Helices present a binder with a particular chemical problem. Their backbone polar groups are mostly paired with one another, so recognition falls largely to a curved surface of side chains, where hydrocarbon that gains from burial lies beside charges that resist it. Here the target was coiled-coil domain-containing protein 167 isoform X3, from Neognathae, and the binder was a nanobody, numbered sequentially rather than by an antibody scheme. Nothing was measured: all structures and effects on binding were computed.

Target sequence: MGRRREGLSVAREIDGLEEKLAHCRQSLEEVDLKLRGEKLSPEGRKSLERERNLLMTKADSYGMLLACLQAPVDQCVNSLTAL

Starting nanobody: QVQLVESGGGSVQAGGSLRLSCAASGNNFRIYVMGWFRQAPGKEREGVAALNTVNGSTYYADSVKGRFTVSLDNAKNTVYLQMNSLKPEDTALYYCAALALVYDDDLDVEVVYHYWGQGTQVTVSA

In silico complex, binder last:
Amino acid sequence: MGRRREGLSVAREIDGLEEKLAHCRQSLEEVDLKLRGEKLSPEGRKSLERERNLLMTKADSYGMLLACLQAPVDQCVNSLTAL
Amino acid sequence: QVQLVESGGGSVQAGGSLRLSCAASGNNFRIYVMGWFRQAPGKEREGVAALNTVNGSTYYADSVKGRFTVSLDNAKNTVYLQMNSLKPEDTALYYCAALALVYDDDLDVEVVYHYWGQGTQVTVSA
């Protein structure tokens, strides 16, 4: 087995991010269903809202990276300036 | 977290050259875009050059095309800006910026963060 130099292809990177984003969206749907339940304690609601916020942040991150990989790089520069 | 450190700024006469460096360091990160911005006194910050580290594509502002070249050393997580044929209007504070995916140990998630260096001064005299 020779050592090989690994470069990620753009297509493989996009597929990986799309899979991660899809998983986040599925998890968000599950959390949103639990939050619509009427028998949540205040502590249970707070915990689910924290989880929802973390999943939303993760999904936003993957979405931003997908946009950068699929758009001209000058649009990625604009994302940096929007800080 | 990630730190960006610029170096290579200085003073040069018009027509001269400078090479800026920006080294990224930290734990559990991957940089997707690195770029250079500049701000002259009394002007808005503007993008100068950028590089997508995944596909290698580059961006240059019209005012620097043909004179500036951005490049990457992946092994060192370092981006360079080669600045040739410098003009007095290139005088500015030059910042490195990066878009990075970072594993945040406190939040236990991957998050995209923007990072900025402190800047390095470039002064071009007539």
């Amino acid at each position: 087995m020779g050592r090989r130099r690994e470069g990620l292809s753009v297509a493989r990177e996009i597929d990986g991010l799309e899979e991660k984003l899809a998983h986040c969206r599925q998890s968000l749907e599950e959390v949103d269903l639990k939050l619509r339940g009427e028998k949540l304690s205040p502590e249970g609601r707070k915990s689910l809202e924290r989880e929802r916020n973390l999943l939303m942040t993760k999904a936003d991150s993957y979405g931003m990276l997908l946009a950068c990989l699929q758009a001209p790089v000058d649009q990625c520069v604009n994302s940096l300036t929007a800080l | 977290q990630v730190q960006l450190v610029e170096s290579g700024g200085g003073s040069v006469q018009a027509g001269g050259s400078l090479r800026l460096s920006c080294a990224a360091s930290g734990n559990n990160f991957r940089i997707y875009v690195m770029g250079w911005f500049r701000q002259a006194p009394g002007k808005e910050r503007e993008g100068v050059a950028a590089l997508n580290t995944v596909n290698g594509s580059t961006y240059y502002a019209d005012s620097v095309k043909g004179r500036f070249t951005v490049s990457l050393d992946n092994a060192k997580n370092t981006v360079y800006l080669q600045m040739n044929s410098l003009k007095p209007e290139d005088t500015a504070l030059y910042y490195c910026a990066a878009l990075a995916l970072v594993y945040d140990d406190d939040l236990d998630v991957e998050v995209v963060y923007h990072y900025w260096g402190q800047g390095t001064q470039v002064t071009v005299s007539a």

In the starting model, the binder's CDR1 met target Glu13 through Arg30 and Tyr32, and CDR2 stretched from target Val10 to Val77. CDR3 followed the target helix from Leu54 to Leu65, while framework residues Phe37 and Trp116 lay against the target's C-terminal end. Each step introduced one or more mutations into the reference, the best design up to that point, and was judged against it.

## Step 1: Positions 30, 57, 111 and 114

Arg30→Ser/Ser57→Leu/Val111→Ile/His114→Met was predicted to be neutral, and the starting design remained the reference. Binder position 30 traded its salt bridge with target Glu13 for a hydrogen bond to target Arg3, and Leu57 only grazed target Val73. Ile111 and Met114 kept their predecessors' packing partners. Gains and losses may have cancelled, or each may have been small.

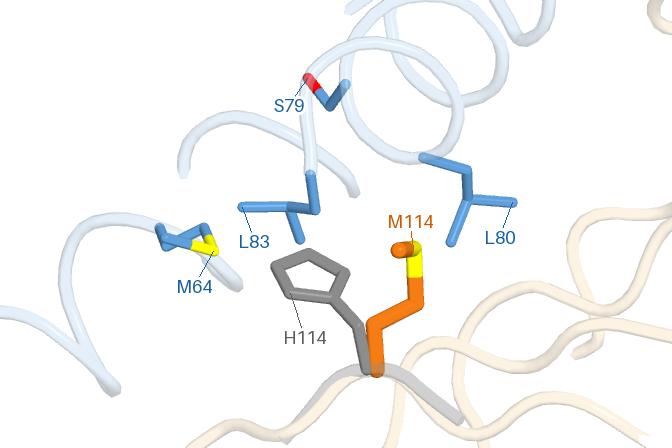
His114→Met near target Met64, Leu80 and Leu83, with the old side chain in gray, the new one in orange and target residues in blue. These views use one predicted model apiece and draw its polar contacts as dashes; only those that persist from model to model count as bonds in the text.

## Step 2: Acid to amide in CDR3

With Glu110→Gln, predicted affinity decreased, and the mutation was dropped. The glutamate had formed a salt bridge with target Lys20 and a hydrogen bond to target Tyr62, whereas the variant could not be placed reliably. Glutamine has nearly the same shape and can still form hydrogen bonds, which points to the negative charge as the property that mattered.

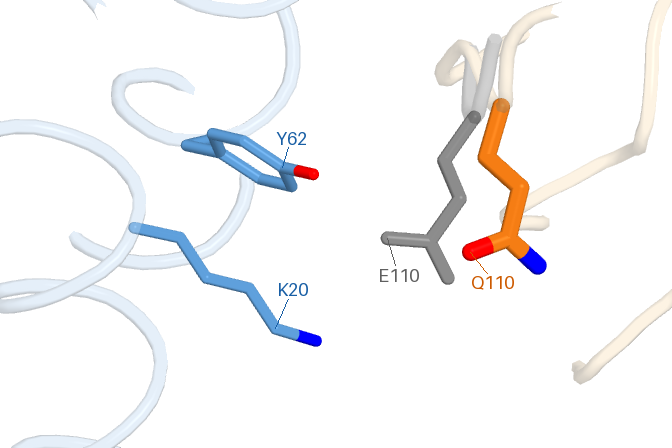
Glu110→Gln with target Lys20 and Tyr62.

## Step 3: Arginine at position 101

Leu101→Arg was predicted to impair binding, so leucine stayed. This CDR3 residue had rested against target Leu65, and with arginine the model found no convincing arrangement of the complex. A likely reason is the cost of stripping water from a guanidinium group beside a nonpolar surface.

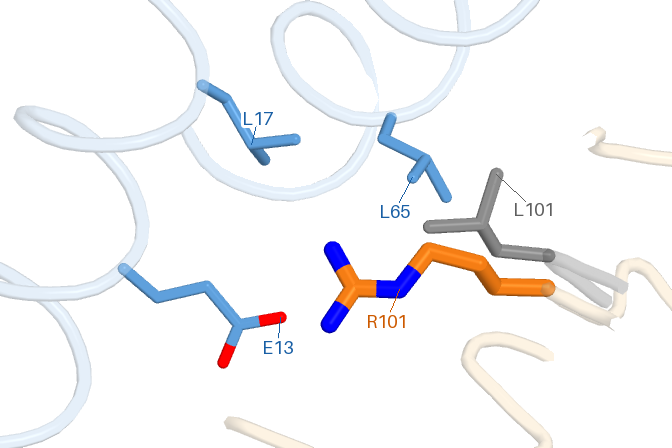
Leu101→Arg near target Glu13, Leu17 and Leu65.

## Step 4: An indole in CDR2

Asn55→Trp left predicted affinity about the same and was not retained. The asparagine had only brushed target Val10 and Leu69. Tryptophan lay against both and hydrogen-bonded to the backbone of the latter, while contact with target Val73 passed from binder Ser57 to Tyr59. The contacts do not explain why this fuller fit brought no gain.

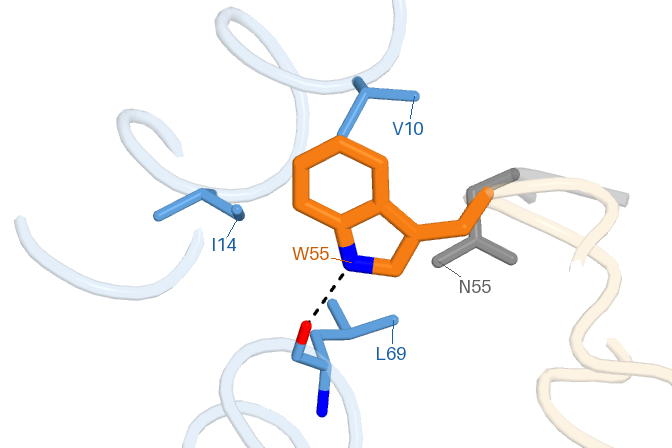
Asn55→Trp beside target Val10, Ile14 and Leu69.

## Step 5: One more carbon at position 109

Val109→Ile was predicted to improve binding, and the variant became the reference. Valine had scarcely reached target Lys58, but isoleucine settled against target Leu54, Thr57 and Lys58. Residues three or four apart share one face of a helix, and the longer side chain probably filled the hollow between them, where even lysine offers a hydrocarbon stem.

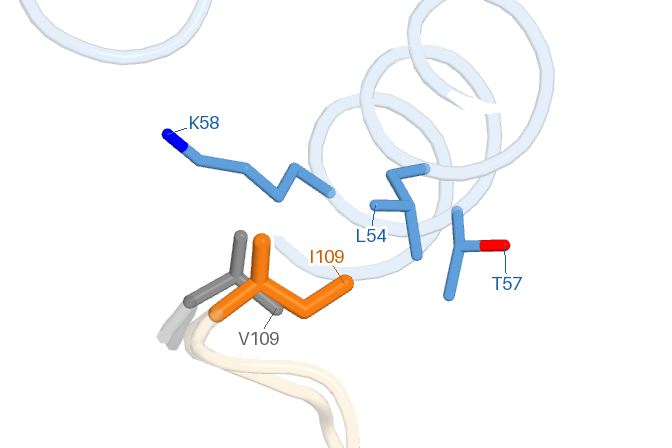
Val109→Ile with target Leu54, Thr57 and Lys58.

## Step 6: An acid at position 114

His114→Asp was expected neither to help nor to hurt, and histidine was kept. In the reference, His114 had touched target Ser79 and Leu80 and hydrogen-bonded to the Ser79 backbone. Aspartate lost that bond and lay against target Leu80 and Leu83, while binder Trp116 gained contact with Leu80. The imidazole thus appeared dispensable.

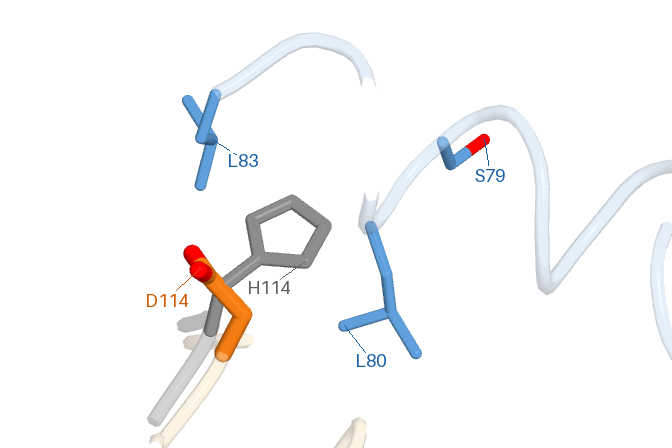
His114→Asp near target Ser79, Leu80 and Leu83.

## Step 7: An imidazole at position 112

Predicted affinity decreased sharply with Val112→His, which was discarded. The valine had made a backbone hydrogen bond to target Ser61 and nestled among target Ser61, Met64 and Leu65. No trustworthy pose emerged for the variant. A rigid, polar ring presumably fitted this largely nonpolar patch poorly and may have displaced the backbone too.

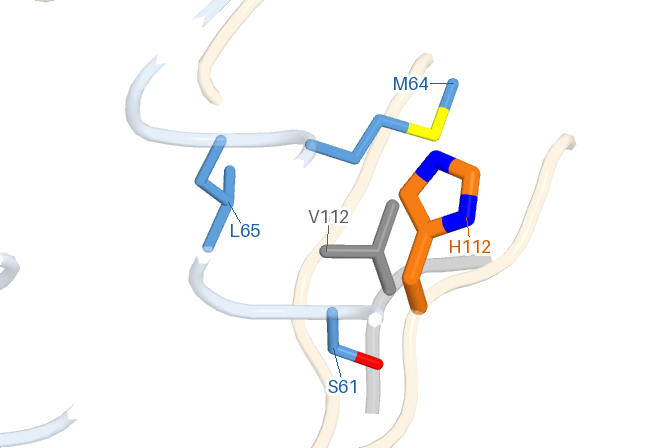
Val112→His beside target Ser61, Met64 and Leu65.

## Step 8: Positions 32, 55, 107 and 114

Tyr32→Phe/Asn55→Tyr/Leu107→Val/His114→Gln was far inferior by the score, and the reference stood. Binder Tyr32 had hydrogen-bonded to target Glu13 and lain against it and target Leu17, Leu65 and Leu69. Leu107 had covered target Leu54, His114 had bonded to the target backbone, and Asn55 had made only glancing contact. The variant could not be positioned with confidence. Loss of the Tyr32 hydroxyl is a plausible cause, but it could not be separated from the other changes.

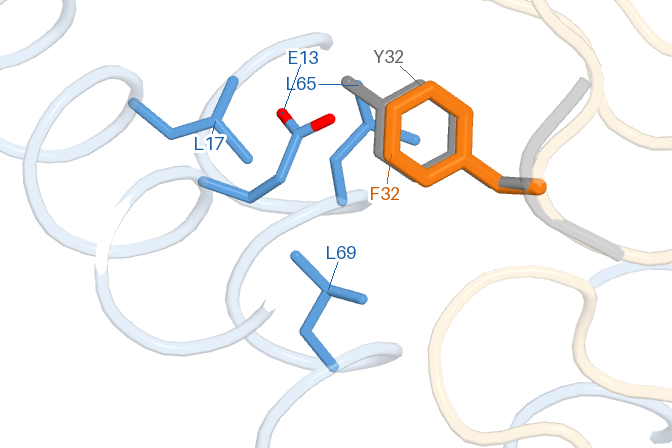
Tyr32→Phe with target Glu13, Leu17, Leu65 and Leu69.

## Step 9: A hydroxyl at position 114

His114→Ser was predicted to be beneficial and was carried forward. In place of histidine's hydrogen bond to the backbone of target Ser79, serine bonded to the backbone of target Leu80 and Leu83 and fitted against both. Binder Trp116 gained target Thr81, although Val112 lost target Met64. The end of a helix leaves backbone groups unpaired, and a short hydroxyl side chain may have approached them more easily than a ring.

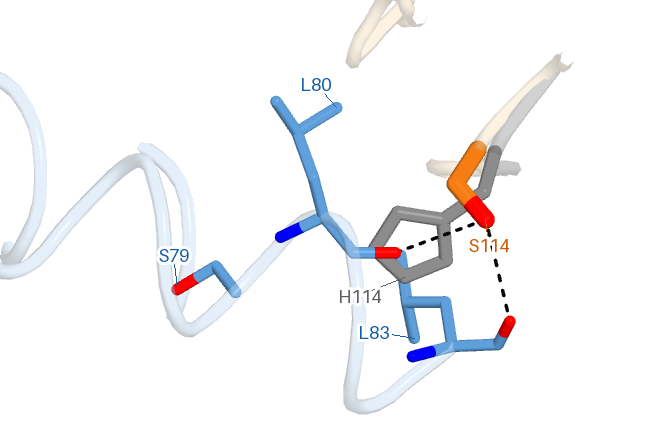
His114→Ser beside target Ser79, Leu80 and Leu83.

## Step 10: Positions 33, 52, 55 and 112

With Val33→Leu/Asn52→Arg/Asn55→Glu/Val112→Leu, predicted affinity increased, and all four mutations entered the reference. Where Val33 had met only target Cys76, leucine also reached Val77 and Leu80. Arg52 kept the asparagine's contact with target Val73, added Leu69, and hydrogen-bonded to the backbone of target Cys68 and Ala71, where a helix gives way to a loop. Glu55 turned faint contacts with target Glu6 and Val10 into close ones. Leu112 preserved the backbone bond to target Ser61 and extended its packing to target Met64 and Leu83.

Elsewhere, binder Val54 shifted from target Leu69 to Ser9, and Leu101 left target Leu65. Longer side chains seemed to close gaps across the interface, but no single mutation could be credited.

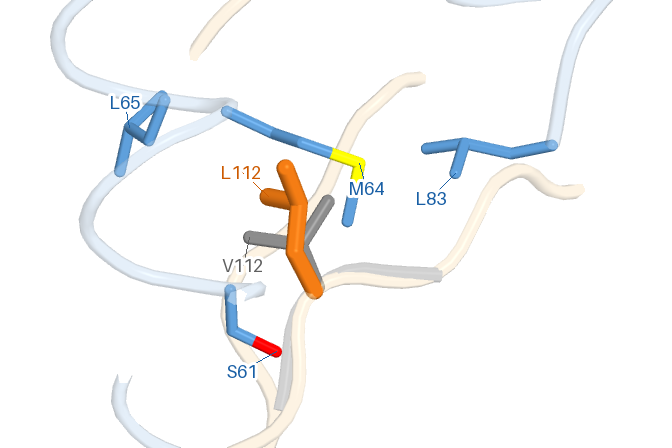
Val112→Leu among target Ser61, Met64, Leu65 and Leu83.

## Step 11: Positions 33, 52, 111 and 112

Leu33→Asp/Arg52→Asn/Val111→Ile/Leu112→Val was predicted to be strongly deleterious and was rejected. Asp33 held target Cys76 but lost Val77 and Leu80, Asn52 lacked the arginine's bonds to the target backbone, and Val112 fell short of target Met64 and Leu83. Ile111 still touched target Thr57. Placing a carboxylate by a hydrophobic patch probably added to the cost of the two reversions, though their shares were unresolved.

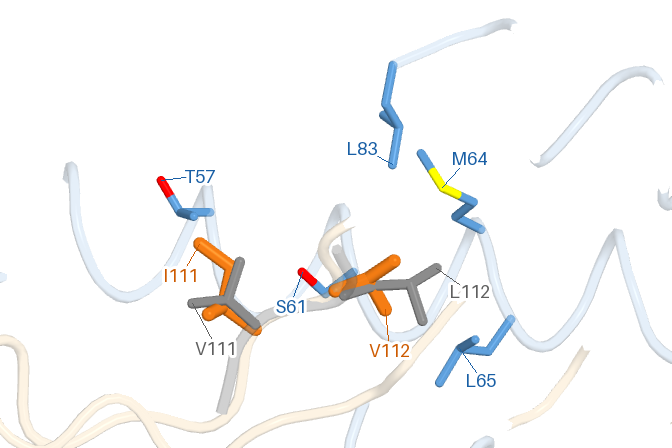
Leu112→Val/Val111→Ile with target Thr57, Ser61, Met64, Leu65 and Leu83.

## Step 12: A phenol in CDR1

Phe29→Tyr was level with the reference by the score and was not adopted. Neither ring made lasting contact with the target, so the added hydroxyl had no evident partner there. Binder Tyr32 lost its packing against target Glu13 without apparent penalty.

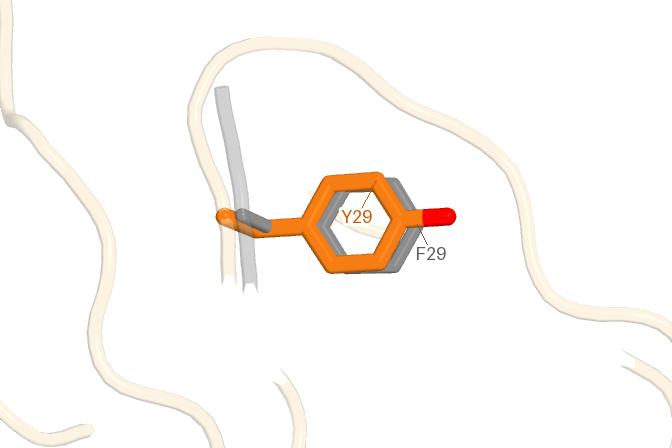
Phe29→Tyr, with no target residue near enough to be drawn.

## Step 13: Alanine in CDR2

Ser57→Ala was predicted to be neutral, and serine remained. Alanine sat against target Val73, which serine had only skimmed, but a methyl group may have buried too little surface to register.

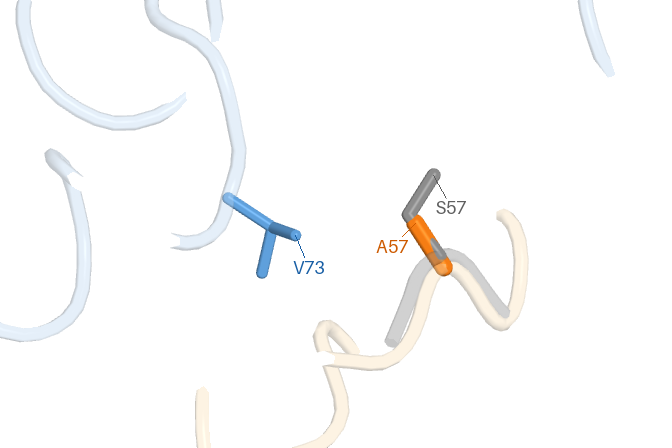
Ser57→Ala beside target Val73.

## Step 14: Proline at position 109

Ile109→Pro was expected to hurt binding, so isoleucine was retained. Of the contacts with target Leu54, Thr57 and Lys58, only a slight touch on Lys58 survived, and binder Leu107 also lost Leu54. Like valine, proline has less reach than isoleucine, and its constrained backbone may also have reshaped the loop.

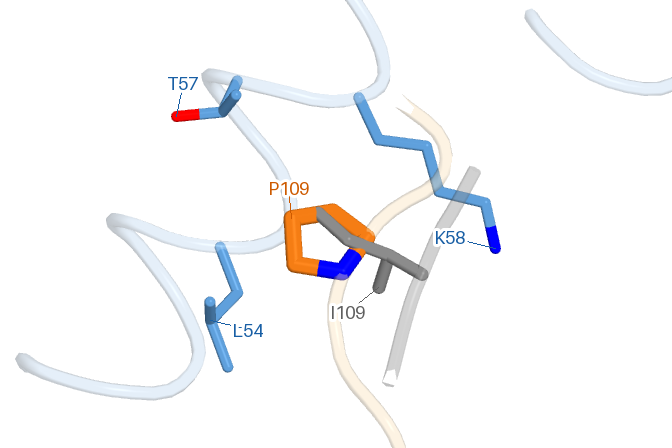
Ile109→Pro near target Leu54, Thr57 and Lys58.

## Step 15: A longer acid in CDR3

Asp105→Glu made no clear difference to predicted affinity and was set aside. Neither residue engaged the target consistently, so moving the same charge outward by one methylene presumably changed little.

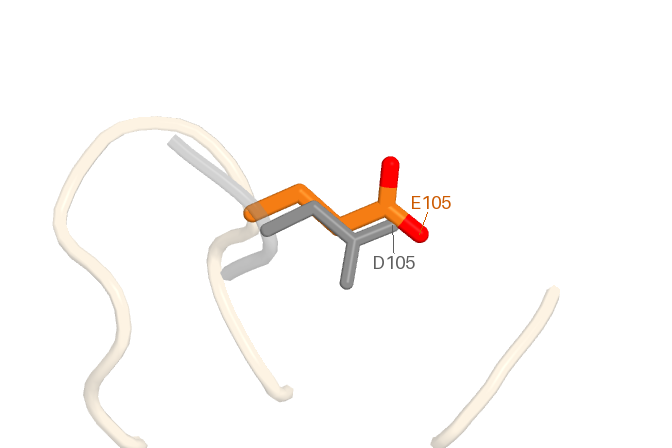
Asp105→Glu, with no target residue within drawing range.

## Step 16: Positions 32, 55, 112 and 114

Tyr32→Leu/Glu55→Asp/Leu112→Val/Ser114→Asn was predicted to impair binding severely, leaving the reference unchanged. Leu32 kept only target Leu65, giving up Leu69 and the hydrogen bond to Glu13. Asp55 withdrew from target Glu6 and Val10, Val112 lost target Leu83, and Asn114 lacked serine's bonds to the target backbone. Neighboring contacts also shifted, with binder Val54 leaving target Ser9 and Glu13 for Leu69. The damage was too widespread to assign to one mutation.

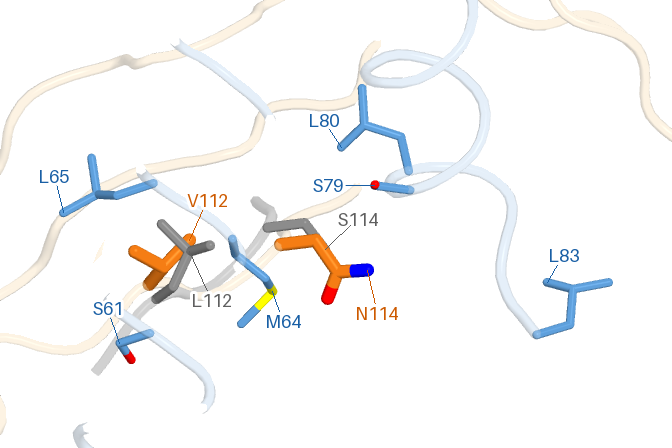
Leu112→Val/Ser114→Asn with target Ser61, Met64, Leu65, Ser79, Leu80 and Leu83.

## Step 17: Leucine at the base of CDR3

For Ala98→Leu the prediction was neutral, and alanine stayed. Both residues made only marginal contact with target Leu80, suggesting that the extra bulk was not directed into the interface.

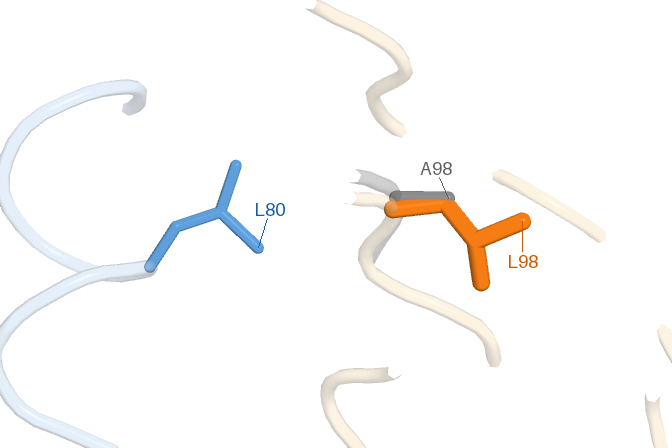
Ala98→Leu near target Leu80.

## The resulting design

The best design came from step 10 and was far superior to the start by the score. It carried Val33→Leu/Asn52→Arg/Asn55→Glu/Val109→Ile/Val112→Leu/His114→Ser, and its interface was modelled with confidence.

Final nanobody: QVQLVESGGGSVQAGGSLRLSCAASGNNFRIYLMGWFRQAPGKEREGVAALRTVEGSTYYADSVKGRFTVSLDNAKNTVYLQMNSLKPEDTALYYCAALALVYDDDLDIEVLYSYWGQGTQVTVSA

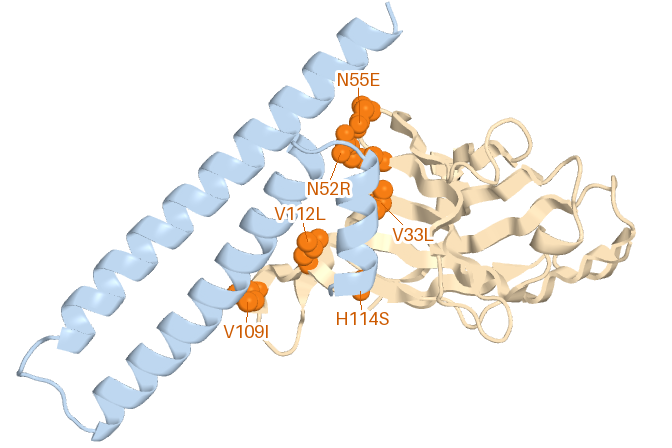
The whole final complex, with the target in pale blue, the binder in pale orange and side chains that differ from the start as orange spheres.

The predictions favored aliphatic side chains long enough to reach the target's helical faces. The clearest case was binder Ile109 against target Leu54, Thr57 and Lys58. Leu112, by target Met64 and Leu65, and Leu33, by target Cys76, Val77 and Leu80, had support only from combined mutations. The binder's Phe37 and Trp116 also covered target Leu80 but were never varied.

Among polar groups, the predictions favored those with definite partners: an acid at binder position 110 for target Lys20 and Tyr62, and a small hydroxyl at 114 for the target's C-terminal backbone. Less direct evidence supported Tyr32 for target Glu13, Arg52 for the backbone of target Cys68 and Ala71, and Glu55 for target Glu6 and Val10.

They argued against neutralizing binder Glu110 and against arginine at 101, proline at 109, histidine at 112 and, less certainly, aspartate at 33. The single changes at binder positions 29, 57, 98 and 105 offered no predicted advantage, and tryptophan at 55 showed that added contact alone did not ensure one.